The target was a Toprim domain-containing protein from Bacillaceae: MAKVFSEKVILVEGRSDKLKLLTILAEATEIVCTNGTISNVKLEEILSPLEELPIYAFLDSDKSGEQIRSVVRKVYPEAIHLYTNPVYGEVANTPLDVLASILQRAKIKVKKEFLS

The starting binder was a 126-residue nanobody: QVQLVESGGGLVQAGGSLRLSCAVSGRTSNIYALGWFRQAPGKEREFVAGILWKRGRTYVADSAKGRFTISRDNAKNSVYLQMDSLKPEDTALYYCAAKQIRRYPDGSGWESTIYWGQGTQVTVSS

The two are predicted to dock like this:
């Protein structure tokens, strides 16, 4: 973490989700991948270094994503949950302009080329 | 609301040392990080050093590594920048900064605010 004044943490499921969001983001953001992690202990290990930051959970709309959200709600009850449109199902399948809109509504800055 | 007051600037010869202080007051409970930035005439403000409020982890810019040390005194609500081996290129107006975070009331996202001090001048003569 080179940026002590980082703004937010976004929890995603995998690397493809992370790379897609990095294309869009215009502010310092720590993006953390669960890589299928669903236990309280494992989630705390991943997030405990970042617990001072505001946490967003941007996970898929499927059963796997909901299992991870359930754990996040228990461990980090103040986390903000972001959802893609059910028609896309997954963050990785969501068009960049739609992802940018979701991030903007959550007060996360996005790059100029994604502002309509 | 957070107030920041810097002190300790001045004129010093190259190779010398200065210690900057930043007194922090007001609503400090939601502070995420404190740090020092500097701005030389005609240049953009740049990060110098920072410290996380809770964990105390420190960060120092590459240009200052090995020469500058940031610290915090919890009892006095103060943050310090110890500057050693000063160079003429360190000449700048030094600002204390605090980043506060809180959730929007409607839960839509997180609001962050950066508070700045008035700055203290550091001048390093050759």
């Amino acid at each position: 973490m080179a940026k002590v004044f980082s703004e937010k943490v976004i929890l995603v499921e995998g690397r493809s989700d992370k790379l897609k969001l990095l294309t869009i983001l215009a502010e310092a953001t720590e993006i953390v991948c669960t890589n299928g992690t669903i236990s309280n202990v494992k989630l705390e290990e991943i997030l405990s270094p970042l617990e001072e930051l505001p946490i967003y959970a941007f996970l898929d709309s499927d059963k796997s994503g909901e299992q991870i959200r359930s754990v996040v709600r228990k461990v980090y009850p103040e986390a903000i949950h972001l959802y893609t449109n059910p028609v896309y199902g997954e963050v990785a399948n969501t068009p960049l302009d739609v992802l940018a809109s979701i991030l903007q509504r959550a007060k996360i800055k996005v790059k100029k080329e994604f502002l309509s | 609301q957070v107030q920041l007051v810097e002190s300790g600037g001045g004129l010093v010869q190259a190779g010398g040392s200065l210690r900057l202080s930043c007194a922090v007051s007001g609503r400090t409970s939601n502070i995420y990080a404190l740090g020092w930035f500097r701005q030389a005439p005609g240049k953009e403000r740049e990060f110098v050093a920072g410290i996380l409020w809770k964990r105390g982890r420190t960060y120092v810019a590459d240009s200052a590594k090995g020469r500058f040390t940031i610290s915090r005194d919890n009892a006095k609500n103060s943050v310090y920048l110890q500057m050693d081996s000063l160079k003429p290129e360190d000449t700048a107006l030094y600002y204390c900064a605090a980043k506060q975070i809180r959730r929007y009331p409607d839960g839509s996202g997180w609001e962050s605010t950066i508070y700045w001090g008035q700055g203290t001048q550091v001048t390093v003569s050759s």

The site comprised target loop residues M1, A2, V4 to E7, E27, P49, E52 to P54, E78, K107 and K109, strand residues K8, Y56 and I80, and helical R105 and A106. Numbering is sequential along each chain, not by an antibody scheme. Every structure and binding outcome here was computed, and none was measured.

Design 1 put A97K into CDR3 of the starting baseline, which had no reliable placement on the target. The variant was predicted to engage less tightly. It too lacked a placement, so contacts could not explain the loss.

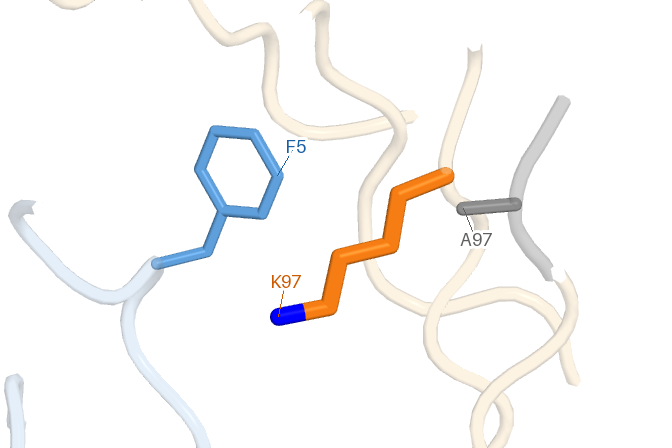
Binder A97K near target F5, with the old side chain gray, the new one orange and the target blue. Here and below, any dashes link polar atoms that lie close in one sampled model; a bond that most other predictions lack is treated as absent in the text.

Design 2 combined K54R in CDR2 with K99L and W110Y in CDR3, with no earlier contacts to go on. The prediction was tighter binding, and this became the baseline. A defined complex appeared, with binder L99 against target F5 and R54 grazing target E52. Binder Y110 lay on target P54, Y56 and I80, hydrogen bonding through its backbone to Y56 and also to the backbone of target E78. Leucine plausibly suited the phenyl ring, and tyrosine offered a hydroxyl, but no substitution was isolated.

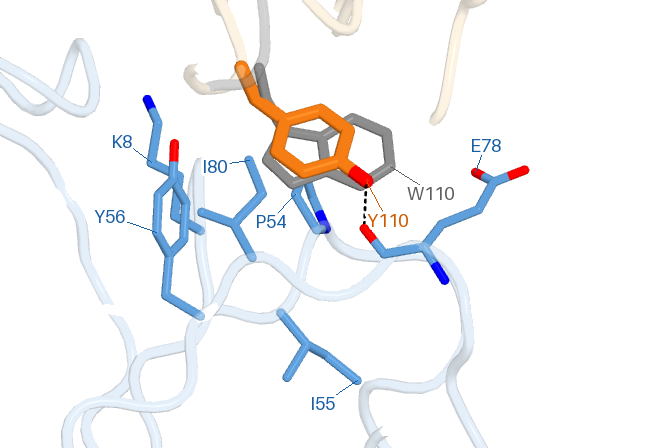
W110Y beside target P54, Y56, E78 and I80.

Design 3 paired Y32H, where the CDR1 tyrosine rested on target E52 and L53, with Y110L at the target's P54/Y56/I80 patch. The computed result was a large loss relative to the baseline. No dependable complex remained, perhaps because leucine lacked both the ring and the hydroxyl, though Y32H may have contributed.

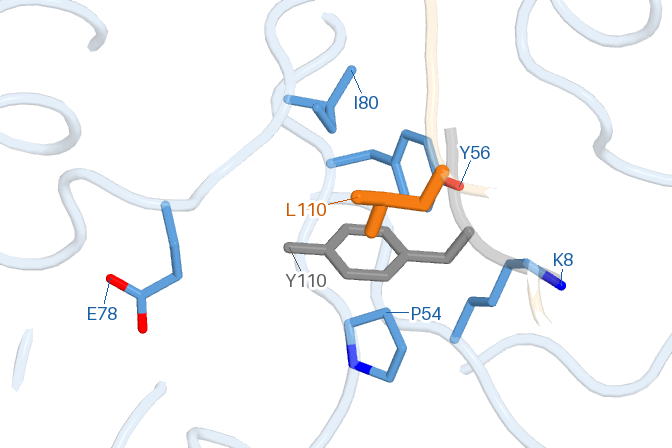
Y110L beside target P54, Y56, E78 and I80.

Design 4 made L99M, R103W and G109W. The leucine had contacted target F5, the arginine had bonded to the target E78 backbone, and the glycine had skimmed target Y56, I80, A106 and K107. Predicted association was strongly disfavored. The placement became uncertain, possibly because two tryptophans crowded the loop.

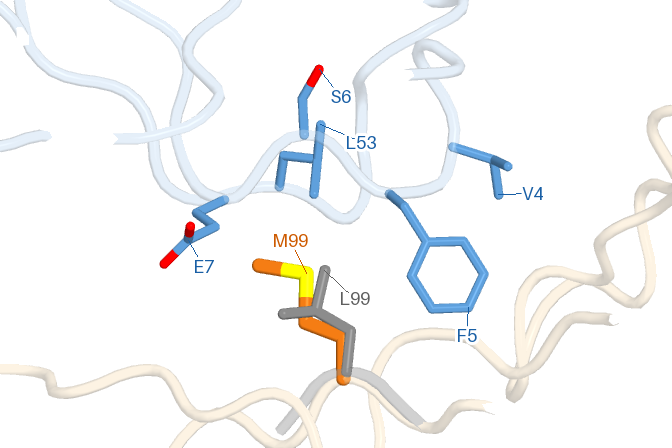
L99M near target F5, E7 and L53.

Design 5 carried L34M, G107V, G109F and Y110V. Binder L34 had brushed target F5, while both glycines lay near target I80, which Y110 covered. The modelled interaction was far weaker than the baseline's and had no clear geometry. Losing the tyrosine or the glycines' flexibility could each explain this.

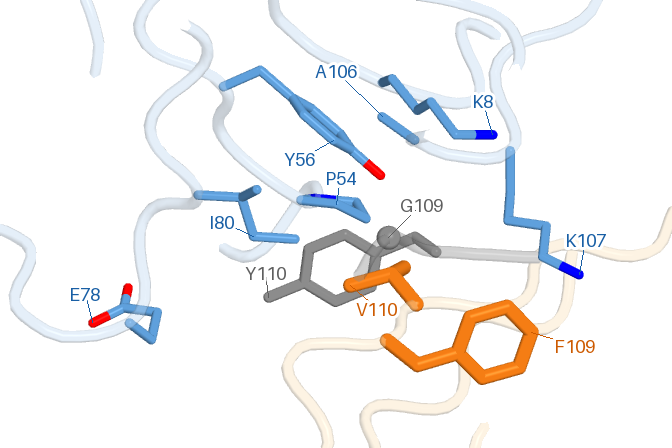
Y110V and G109F near target P54, Y56, I80 and K107.

Design 6 made L34I and A97I, both by target F5, plus S108D and G109E, whose predecessors lightly touched target I80, A106 and K107. Together they produced far looser predicted binding. No stable arrangement emerged despite the nearby target lysine, suggesting that acidic side chains fitted this stretch poorly.

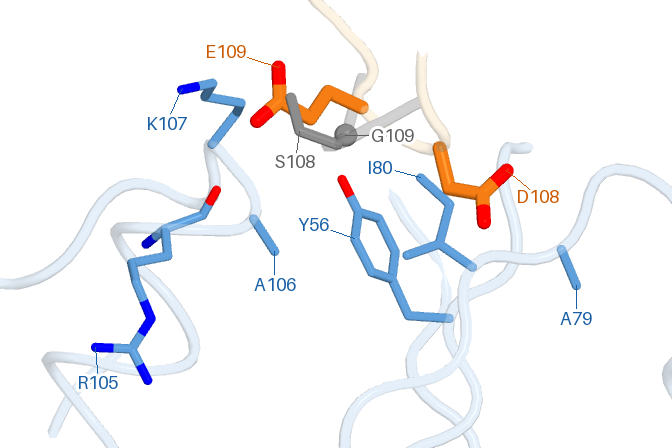
S108D and G109E near target I80, R105, A106 and K107.

Design 7 combined L99R, at the contact with target F5, and S108G, on the fringe of target I80 and R105 to K107. This binder was predicted to engage less tightly than the baseline. It could not be placed reliably, plausibly because a charge had replaced a hydrophobic contact.

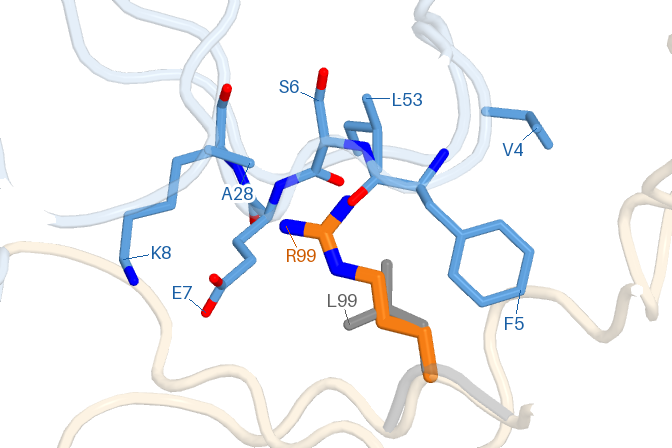
L99R near target F5, E7 and L53.

Design 8 introduced A97I and R102L. The alanine had sat against target F5, while the arginine had no persistent partner. Tighter binding was predicted, and both were carried forward. Binder I97 stayed on target F5 and L102 remained unengaged. Elsewhere, binder S112 gained a backbone hydrogen bond to target K109, and binder I114 met target E7. Fuller packing or a shift in CDR3 may have helped.

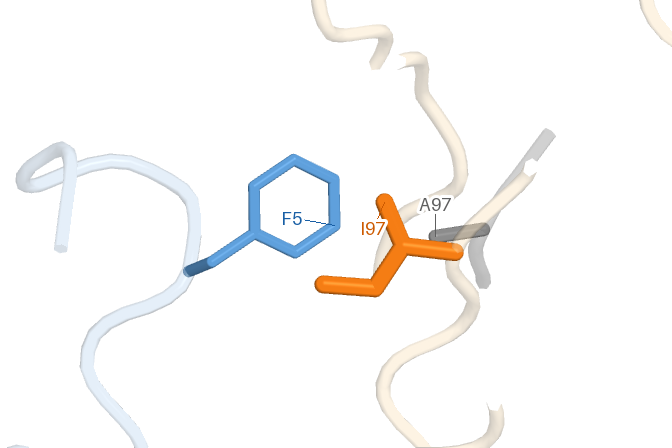
A97I beside target F5.

Design 9 tested S112R alone. The serine had nestled against target E7 and hydrogen bonded to target E7, K8 and K109. The result was a large predicted loss, with no credible complex. Arginine was probably too long for this close polar network.

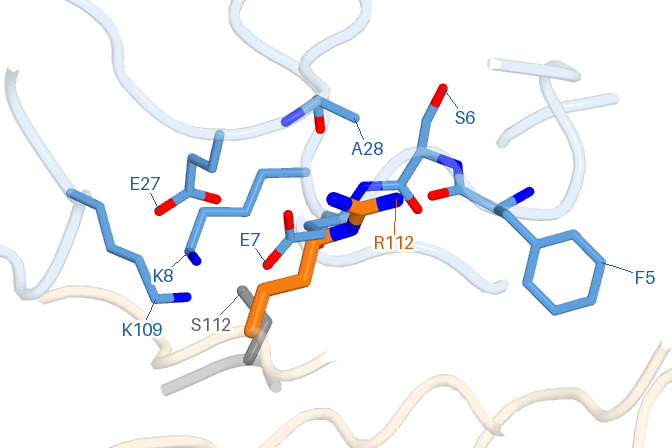
S112R among target E7, K8 and K109.

Design 10 made R54K, R55G and I97A. Binder R54 had been unengaged, R55 had formed a salt bridge with target E52, and I97 had contacted target F5. Predicted association was about on par with the baseline, which was kept. Binder K54 took over the salt bridge, perhaps compensating for R55, and A97 still reached target F5.

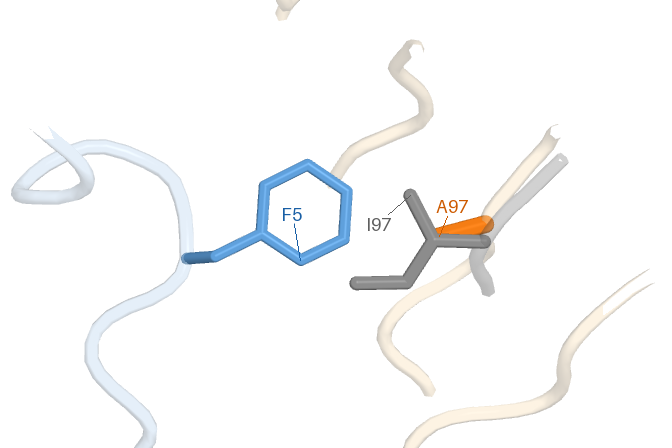
I97A beside target F5.

Design 11 applied R55K and I97F to the residues facing target E52 and F5, respectively. The computed interaction was far weaker, and its geometry was unresolved. Since position 55 had tolerated glycine, an oversized ring at 97 seemed the likelier cause.

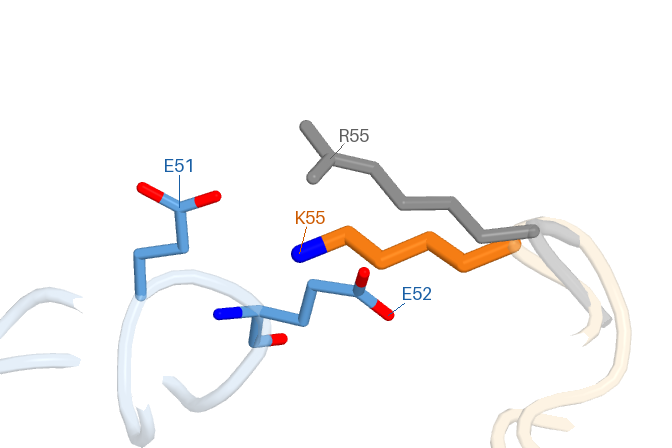
R55K near target E51 and E52.

Design 12 combined Y32F, L34F, G50R and S108T. Binder Y32 had leaned on target E52 and L53, L34 and G50 had grazed target F5, and S108 had skirted target I80 and R105 to K107. The set produced much looser predicted binding, without a settled placement. Added bulk around target F5 was one possible cause.

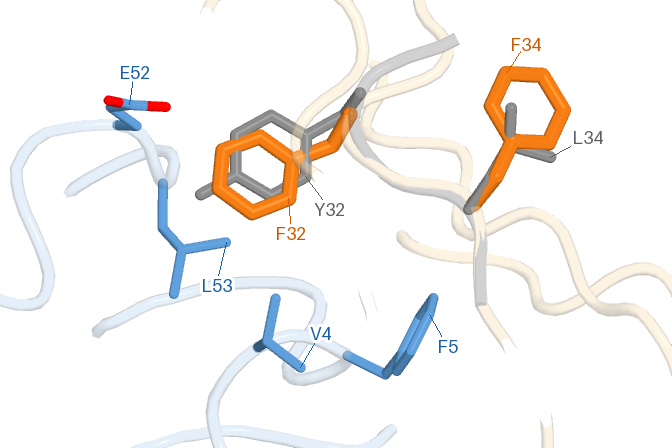
Y32F and L34F near target V4, F5, E52 and L53.

Design 13 made only I97K, at a contact with target F5. The binder was predicted to engage more tightly and became the baseline. Its K97 still lay against target F5, while binder F37 lost contact with target M1. Lysine can offer a ring both a flexible hydrocarbon stem and a cation, though the contacts did not establish the reason. Its opposite effect in design 1 suggested a dependence on the intervening substitutions.

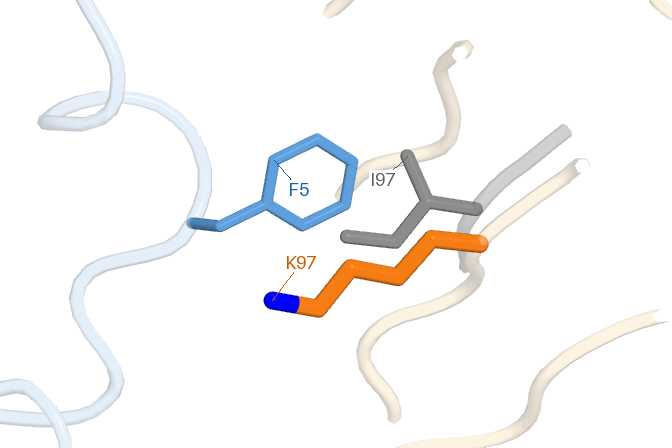
I97K beside target F5.

Design 14 introduced Y59M, S108R, E111Q and S112A. Binder Y59 had covered target V4, S108 and E111 had brushed target K107, and S112 had bonded to target E7, K8 and K109. The prediction was far looser binding, with no trustworthy complex. Removing the hydroxyl at 112 was a plausible but unisolated cause.

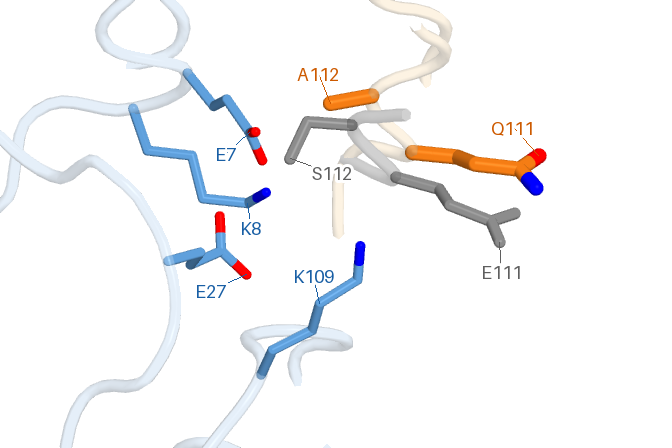
S112A and E111Q near target E7, K8 and K109.

Design 15 restored two starting residues through L99K and L102R. Binder L99 had contacted target F5 and E7, while L102 had no lasting partner. The computed result was a large loss, and the placement dissolved. Because design 2 had accommodated R102, suspicion fell mainly on L99K.

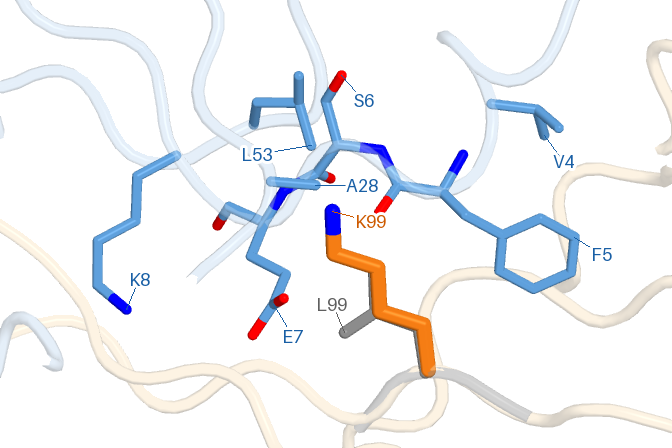
L99K near target F5, E7 and L53.

Design 16 made L52G, R55S, Y104S and T113I. Binder L52 had touched target V4, R55 had formed salt bridges with target E51 and E52, Y104 had rested on target K107, and T113 had been unengaged. Predicted association was favored, making this the baseline. Binder G52 only grazed target V4, S104 kept target K107, and S55 and I113 had no steady partners. Binder I101 and E111 gained packing against target E7 and K107, respectively, while S112 lost one hydrogen bond to target K109 and I114 left target E7. Smaller side chains may have let the loops resettle, but these mixed changes did not clearly explain the gain.

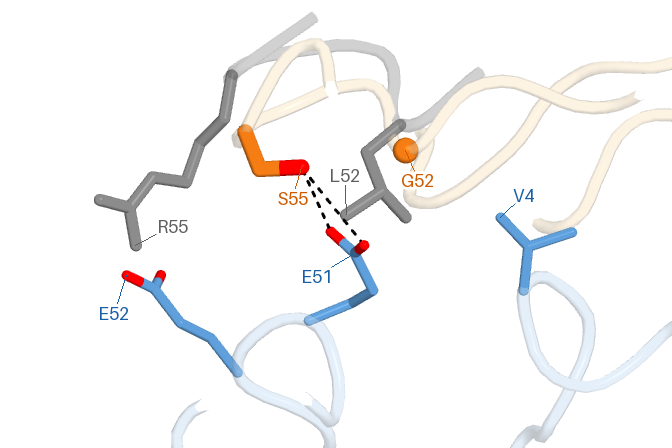
R55S and L52G near target V4, E51 and E52.

Design 17 carried S55T, S112D and I113V. Of the old residues, only S112 had steady contacts, with target E7, K8 and K109. The modelled interaction was far weaker than the baseline's and lacked a definite arrangement. Repulsion between the aspartate and target E7 was a likely contributor.

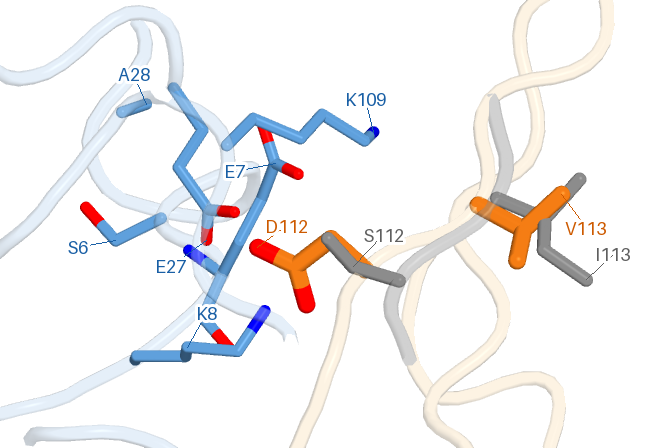
S112D and I113V near target E7, K8, E27 and K109.

Design 16 was the best overall, with a confidently modelled interface and far better predicted binding than the start. It carried L52G, K54R, R55S, A97K, K99L, R102L, Y104S, W110Y and T113I: QVQLVESGGGLVQAGGSLRLSCAVSGRTSNIYALGWFRQAPGKEREFVAGIGWRSGRTYVADSAKGRFTISRDNAKNSVYLQMDSLKPEDTALYYCKALQILRSPDGSGYESIIYWGQGTQVTVSS

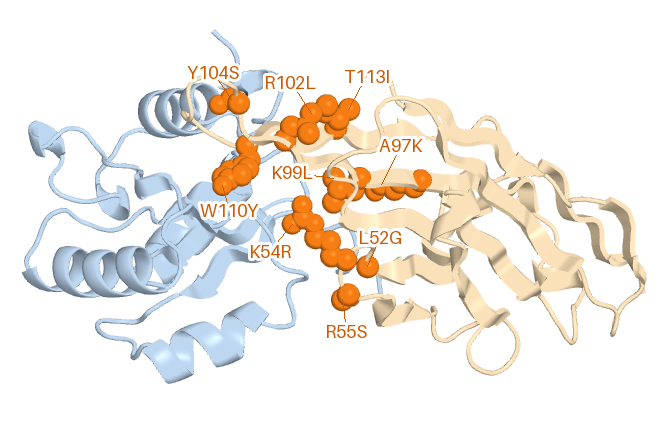
The final complex, with the target pale blue, the binder pale orange and side chains that differ from the start as orange spheres.

The predictions favored a binder that enclosed target V4 and F5, here through A33, F37, F47, Y59, K97 and L99. Leucine was preferred at binder position 99, and lysine beat isoleucine at 97 once the interface had formed. They also favored binder Y110 across target P54, Y56 and I80, and a small, neutral serine at 112 beside target E7, K8 and K109. Binder Y32 on target E52 and L53, and binder R103 paired with target E78, supported these contacts, whereas the salt bridges from binder position 55 appeared dispensable.

The predictions disfavored replacing binder L99, Y110 or S112, adding bulky rings at 34 or 97, and enlarging residues 107 to 109. Apart from S112R, those warnings came from combined substitutions, so they were less certain for any single position.